Designing an antibody against a PARP-type domain protein

The target, a PARP-type domain-containing protein from Eubacteriales: MQDCRKCGLAVSDAAEPQQIRCYASGRLIPPADQLHRWQCLYYMEPVVEDGNVLTAEQLYLIKQAELDAQK

The starting antibody Fv: VH: EVQLVESGGGLVKPGGSLRLSCAASGFSVSKGLMNWVRQAPGKGLEWVGRIRPKLLNTPTDYAAPVKGRFTISRDDSKNTLYLQMNSLKSEDTAVYYCTTNGLTELLEWDRPYWGQGTLVTVSS VL: QSVLTQPPSVSGAPGQRVTISCTGSSSDDDDGSDIYWYQQLPGTAPKLIIYGNNIRPSGVPDRFSASKSGPSASLAITGLQAEDEADYYCQSDEDYFFDSLVFGTGTKVTVL

Folding the sequences together gives this model.
Amino acid sequence: MQDCRKCGLAVSDAAEPQQIRCYASGRLIPPADQLHRWQCLYYMEPVVEDGNVLTAEQLYLIKQAELDAQK
Amino acid sequence: EVQLVESGGGLVKPGGSLRLSCAASGFSVSKGLMNWVRQAPGKGLEWVGRIRPKLLNTPTDYAAPVKGRFTISRDDSKNTLYLQMNSLKSEDTAVYYCTTNGLTELLEWDRPYWGQGTLVTVSS
Amino acid sequence: QSVLTQPPSVSGAPGQRVTISCTGSSSDDDDGSDIYWYQQLPGTAPKLIIYGNNIRPSGVPDRFSASKSGPSASLAITGLQAEDEADYYCQSDEDYFFDSLVFGTGTKVTVL
Repeated sequence: MQDCRKCGLAVSDAAEPQQIRCYASGRLIPPADQLHRWQCLYYMEPVVEDGNVLTAEQLYLIKQAELDAQK
Repeated sequence: EVQLVESGGGLVKPGGSLRLSCAASGFSVSKGLMNWVRQAPGKGLEWVGRIRPKLLNTPTDYAAPVKGRFTISRDDSKNTLYLQMNSLKSEDTAVYYCTTNGLTELLEWDRPYWGQGTLVTVSS
Repeated sequence: QSVLTQPPSVSGAPGQRVTISCTGSSSDDDDGSDIYWYQQLPGTAPKLIIYGNNIRPSGVPDRFSASKSGPSASLAITGLQAEDEADYYCQSDEDYFFDSLVFGTGTKVTVL
């Protein structure tokens, strides 16, 4: 089970914290799809590096590099 | 009421350039996931590219046949999406549609909206 | 870019039921994507008739219905009428790598 609410690529506006966009797809993720059994290739837990939480964009670039290396 | 109105289509020679506009109303264009989709005469629908919402600080993505020639941009003050098309080829002849989905202002996660399209003809 | 496969054409007499299949060319049906259906009358823009796999927007007759099961999606039109003669496209809201919208190859519905 993966949970988009816990994904490092999940982005929300502070004014609307329940409305989650996936950085990878750009999609507004329906509540019913946020906790799911299918395996998202871009799912990534938040990362802290040198005391800083990496942004969704930074994680996306890391994931893209990982996926490209597997080719 | 959400509306998308494309304009700027016309006849252009191969190698030429054209800029399409998509005027949005009923939502902020900066908050939508915006796509361009085209349809050649007698053919099916083909994704052209997208621009992600401002919340995502957002890069654009393009289909392989148009990458490097087409550029998507957005003017938030005019609530308008643009498609700049350069180095046009005859295979770019199509009706061009803008579409959006996931409109947070309307609490709509999965309900897409489409414009009526604008025709681009690339011919000698 | 990926494509969803549809039959090129289907036909039926007035009052009959027709169905249109929509299948992916890979296992991306397990990626949690939703399927959309569009009706396109000649010379017009695509009109949304189904979103979220099986939800009709307001104003779409209940003789249109759809389902998704595993790798396959299906649109059904019951009580076929002359005005249903159109091209129909399925669409997935993303492909396996989130690169694009993925459209079906299109199906022409003919009313006999």

The site consisted mostly of target loops. In the starting complex, heavy-chain CDR-H2 lay against the target's Val11 to Asp13 and Arg21 to Gly26, CDR-H3 reached Gln19, Arg21 and Leu28 to Pro31, and light-chain CDR-L3 met Ala24, Ser25, Arg27, Leu41 and Tyr42.

All structures and binding effects were computed with a model, and none was measured. Numbering is sequential along each chain. Each mutant was compared with the parent, meaning the best design up to that point.

Heavy-chain L33I/L56M ranked far worse than the starting design. Leu33 had rested on the target's Gly26, and Leu56 against Val11, Arg21, Tyr23 and Gly26. Both replacements were still hydrophobic, so shape may have mattered, but the model could not place the mutant reliably, and neither mutation could be blamed alone.

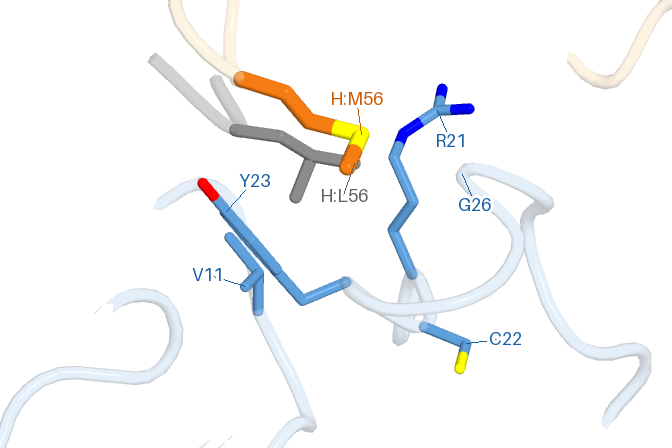
Heavy-chain L56M near target Val11, Arg21, Tyr23 and Gly26, with the old side chain gray, the new one orange and target residues blue. Here and below, any dashes link polar atoms that lie close in one sampled model; some don't hold up in repeat predictions, and the text doesn't count them.

Heavy-chain W109K, in CDR-H3, was predicted to stabilize the complex and became the parent. The tryptophan had covered the target's Leu28 to Pro31 and hydrogen-bonded to the Ile29 backbone. Lysine instead formed a salt bridge with the target's Asp33, while heavy-chain Thr104 lost its packing. Pairing that charge apparently outweighed the lost contacts.

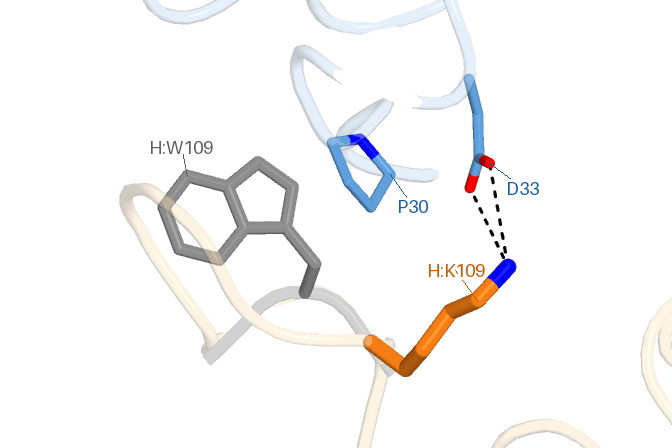
Heavy-chain W109K near target Pro30 and Asp33, with the old binder superimposed on the new pose.

Heavy-chain E105Y, also in CDR-H3, was expected to hurt. The glutamate had made no consistent contact, whereas tyrosine packed against the target's Gln19 and hydrogen-bonded to it. Light-chain Asp93, however, stopped packing against the target's Arg27, so the local gain may have come at a cost elsewhere.

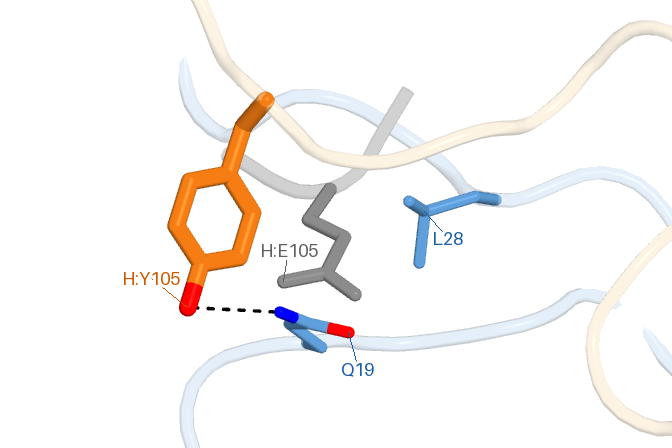
Heavy-chain E105Y with target Gln19 and Leu28.

For light-chain D99E, in CDR-L3, the predicted effect was positive, and the mutation was kept. Neither acid contacted the target consistently, although heavy-chain Leu107 gained packing on the target's Pro31. These contacts did not clearly explain the improvement.

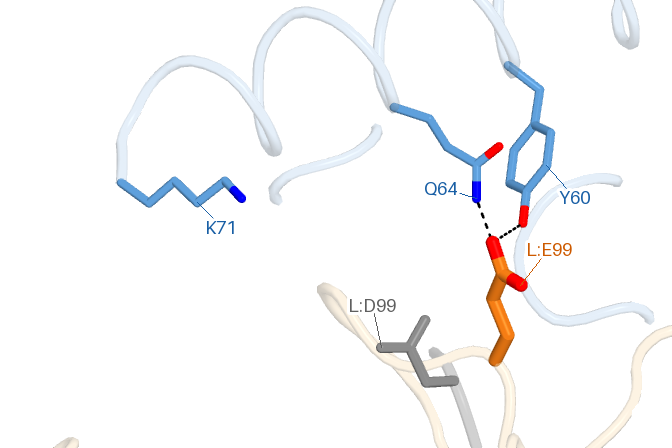
Light-chain D99E with target Tyr60, Gln64 and Lys71.

Light-chain F98W was less likely to bind, by the model. In this parent Phe98 had no persistent target contact, and tryptophan found none. The Leu107 contact disappeared, as did a salt bridge from light-chain Glu94 to the target's Arg27, suggesting that the larger ring disturbed its surroundings.

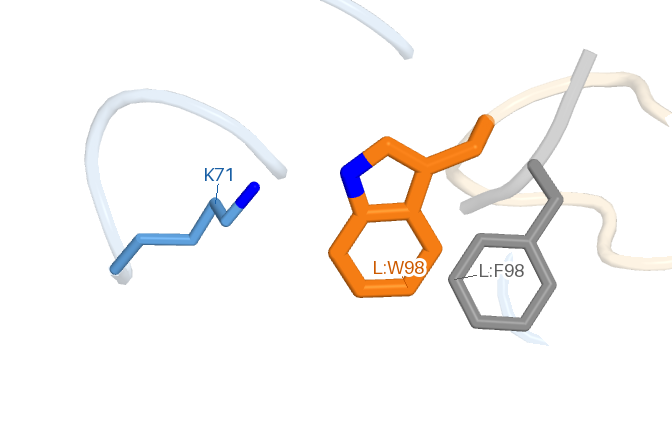
Light-chain F98W with target Lys71.

Light-chain Y96N ranked about level with the parent and was not kept. Tyrosine had packed against the target's Leu41, which the smaller asparagine only grazed. That CDR-L3 contact therefore seemed to contribute little.

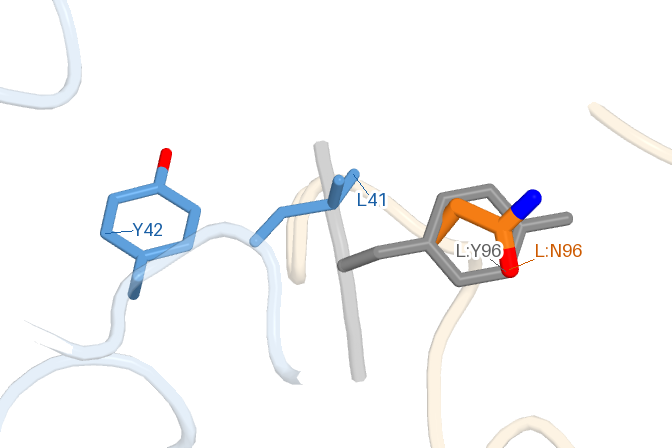
Light-chain Y96N with target Leu41 and Tyr42.

Heavy-chain P59A, in CDR-H2, was expected to help and was carried forward. Proline and alanine both only brushed the target's Tyr23, but heavy-chain Arg52 now packed against that ring. Removing proline's backbone constraint may have let the loop settle more closely. The gain came despite loss of the salt bridge between light-chain Glu94 and the target's Arg27.

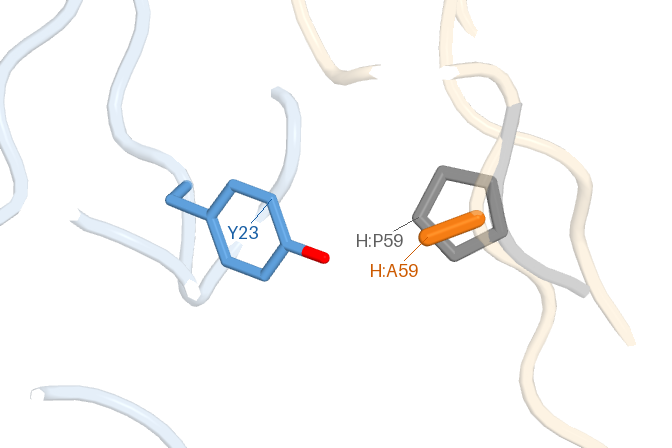
Heavy-chain P59A with target Tyr23.

Heavy-chain R52N with light-chain G32E was predicted to destabilize the complex severely. Arg52 had packed on the target's Tyr23 and hydrogen-bonded to Tyr60 and the backbone of Tyr23 and Ala24, while Gly32 in CDR-L1 had scarcely met Trp38. The mutant had no dependable pose. Asparagine was plausibly too short to replace arginine, though the added glutamate could also have been responsible.

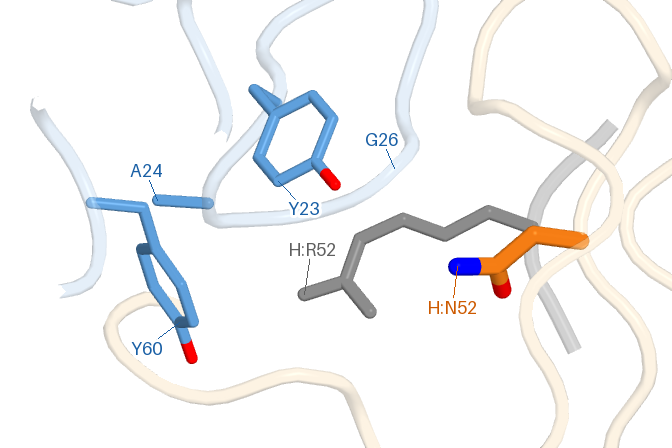
Heavy-chain R52N with target Tyr23, Ala24, Gly26 and Tyr60.

Light-chain D31N had essentially no predicted effect, and the parent stayed. Both side chains made only glancing contact with the target's Trp38, so charge at this edge of CDR-L1 appeared unimportant.

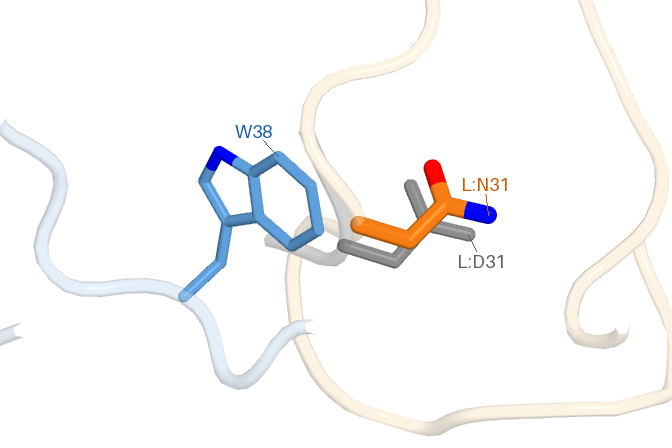
Light-chain D31N with target Trp38.

Heavy-chain D110N with light-chain Y96R was more likely to bind, by the model, and both mutations entered the parent. Asp110 had hardly reached the target's Arg27, whereas asparagine hydrogen-bonded to the Leu28 backbone. Its amide can donate a hydrogen bond, which a carboxylate cannot. Arg96 packed on the target's Leu41 as tyrosine had. Light-chain Glu94 regained its salt bridge to Arg27, and heavy-chain Arg52 lost its bond to Tyr60. The credit could not be divided between the mutations.

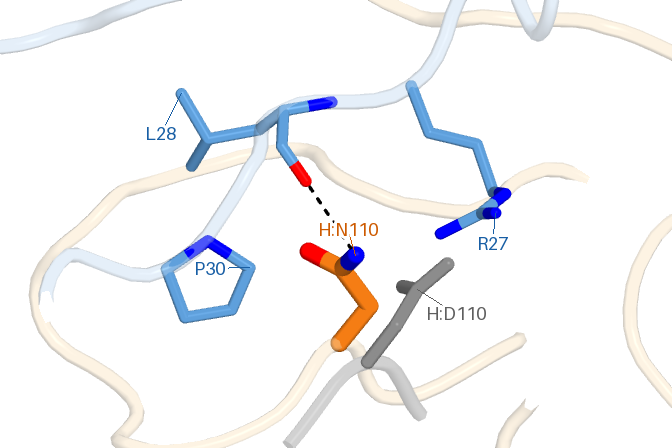
Heavy-chain D110N with target Arg27, Leu28 and Pro30.

The predicted effect of heavy-chain L56K was strongly negative. Leucine had nestled among the target's Val11, Arg21, Tyr23 and Gly26. With lysine the antibody adopted a different pose, in which the new residue packed on Tyr23 and Tyr60 and hydrogen-bonded to the backbone of Tyr23 and Ala24. A positive charge probably suited the original niche poorly, given its nonpolar surfaces and the nearby Arg21.

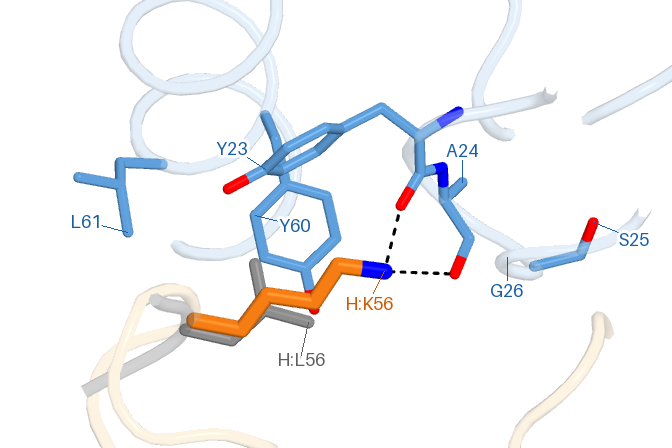
Heavy-chain L56K near target Tyr23, Ala24 and Tyr60, with the old binder superimposed on the new pose.

Heavy-chain L55Y ranked far below the parent. Leucine had lain against the target's Val11, Ser12, Asp13 and Arg21, but tyrosine met a different patch at Gln58, Leu61 and Ile62. Heavy-chain Leu56 lost Gly26, and light-chain Asp93 lost its salt bridge to Arg27. The ring was probably too bulky for the original spot and displaced the interface.

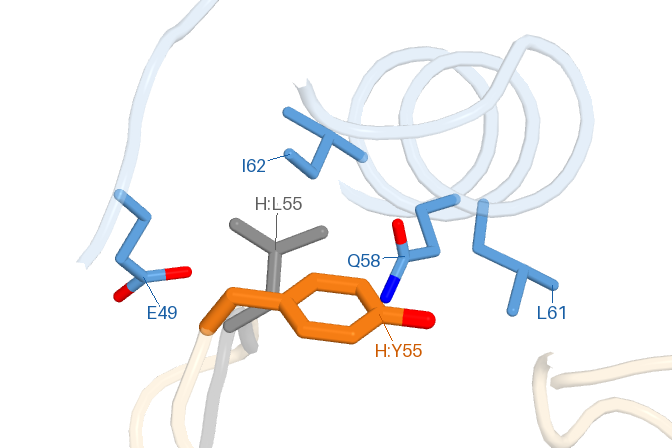
Heavy-chain L55Y near target Gln58, Leu61 and Ile62, with the old binder superimposed on the new pose.

Heavy-chain L33F/L103V was expected to hurt greatly. Leu33 in CDR-H1 had packed on the target's Gly26 and Arg27, and phenylalanine retained only Gly26. Position 103 in CDR-H3 traded a marginal contact with Arg21 for one with Leu28. Despite new contacts to Leu28 and Arg27 elsewhere, heavy-chain Arg52 lost its bond to Ala24, Leu56 left Gly26, and Lys109 parted from Asp33. Crowding by phenylalanine was a possible cause, but neither mutation was tested alone.

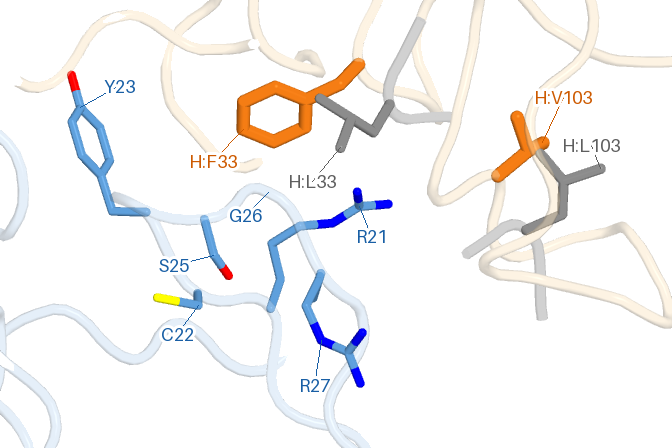
Heavy-chain L33F/L103V with target Arg21, Tyr23, Gly26 and Arg27.

Light-chain F97L left the predicted stability about unchanged and was not adopted. Phenylalanine had packed on the target's Leu41, Leu67 and Lys71. Leucine gave up those contacts, and light-chain Arg96 also left Leu41, but the backbone hydrogen bond from position 97 to the target's Tyr42 survived. The ring's packing thus seemed dispensable.

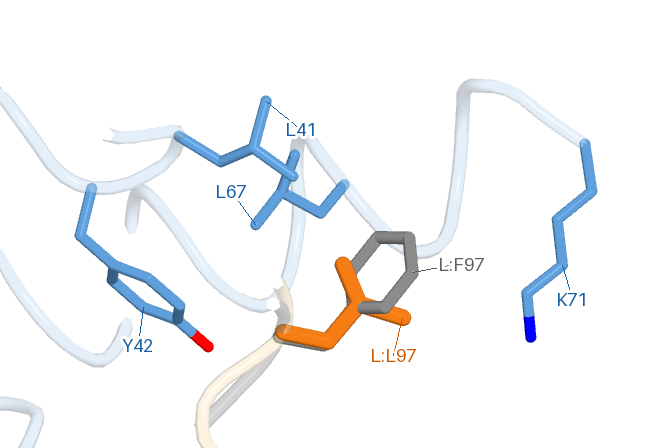
Light-chain F97L with target Leu41, Tyr42, Leu67 and Lys71.

Heavy-chain R52Y was much less likely to bind, by the model. Arginine had packed on the target's Tyr23 and hydrogen-bonded to the backbone of both Tyr23 and Ala24. Tyrosine kept only the Ala24 bond and packed on Ser25 and Gly26 instead. New bonds from heavy-chain Asn57 to the target's Tyr23 and Glu57 did not compensate. Arginine's reach and multiple hydrogen-bond donors probably fitted this exposed backbone better.

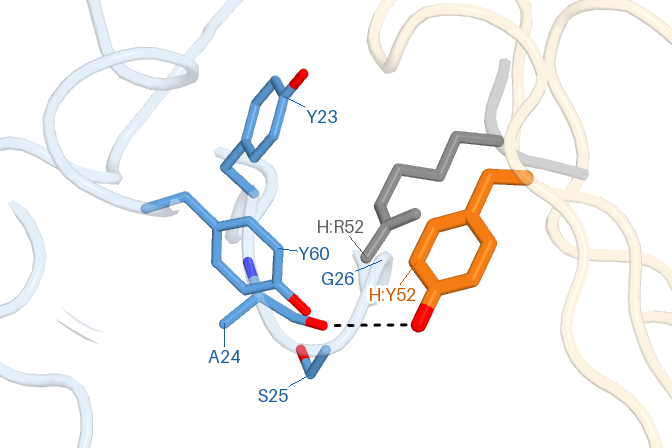
Heavy-chain R52Y with target Tyr23, Ala24, Ser25 and Gly26.

The best design combined heavy-chain P59A/W109K/D110N with light-chain Y96R/D99E. It ranked far better than the start, and its interface was predicted with confidence. In this complex light-chain Glu99 formed a salt bridge with the target's Lys71, although it also lay near the like-charged Asp68.

The final sequence: VH: EVQLVESGGGLVKPGGSLRLSCAASGFSVSKGLMNWVRQAPGKGLEWVGRIRPKLLNTATDYAAPVKGRFTISRDDSKNTLYLQMNSLKSEDTAVYYCTTNGLTELLEKNRPYWGQGTLVTVSS VL: QSVLTQPPSVSGAPGQRVTISCTGSSSDDDDGSDIYWYQQLPGTAPKLIIYGNNIRPSGVPDRFSASKSGPSASLAITGLQAEDEADYYCQSDEDRFFESLVFGTGTKVTVL

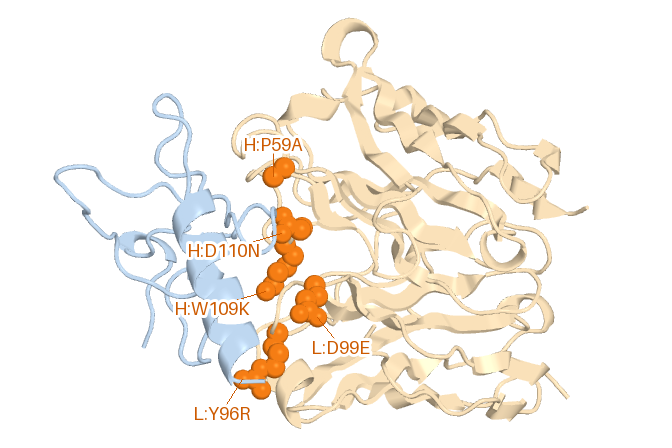
The whole final complex, with the target pale blue, the binder pale orange and side chains that differ from the start as orange spheres.

Overall, the predictions favored a closely fitted heavy-chain core on the target's Val11 to Asp13 and Arg21 to Gly26. That meant a long hydrogen-bond donor, Arg52, for the backbone of Tyr23 and Ala24, and medium-sized aliphatic side chains, Leu55 and Leu56, beside it. Leu33 over Gly26 also looked worth keeping, although it was changed only in double mutants.

Around that core, the favored design offered complementary charges: heavy-chain Lys109 for the target's Asp33, light-chain Asp93 and Glu94 for Arg27, and light-chain Glu99 for Lys71. Heavy-chain Ala59 was preferred to proline, and heavy-chain Asn110, introduced together with light-chain Arg96, supplied a bond to the Leu28 backbone. Light-chain positions 31, 96 and 97 tolerated the substitutions tried.

The predictions argued against lysine at heavy-chain 56, tyrosine at heavy-chain 52, 55 or 105, and tryptophan at light-chain 98. A larger ring or a new local contact was no guarantee of better predicted binding when contacts elsewhere were lost.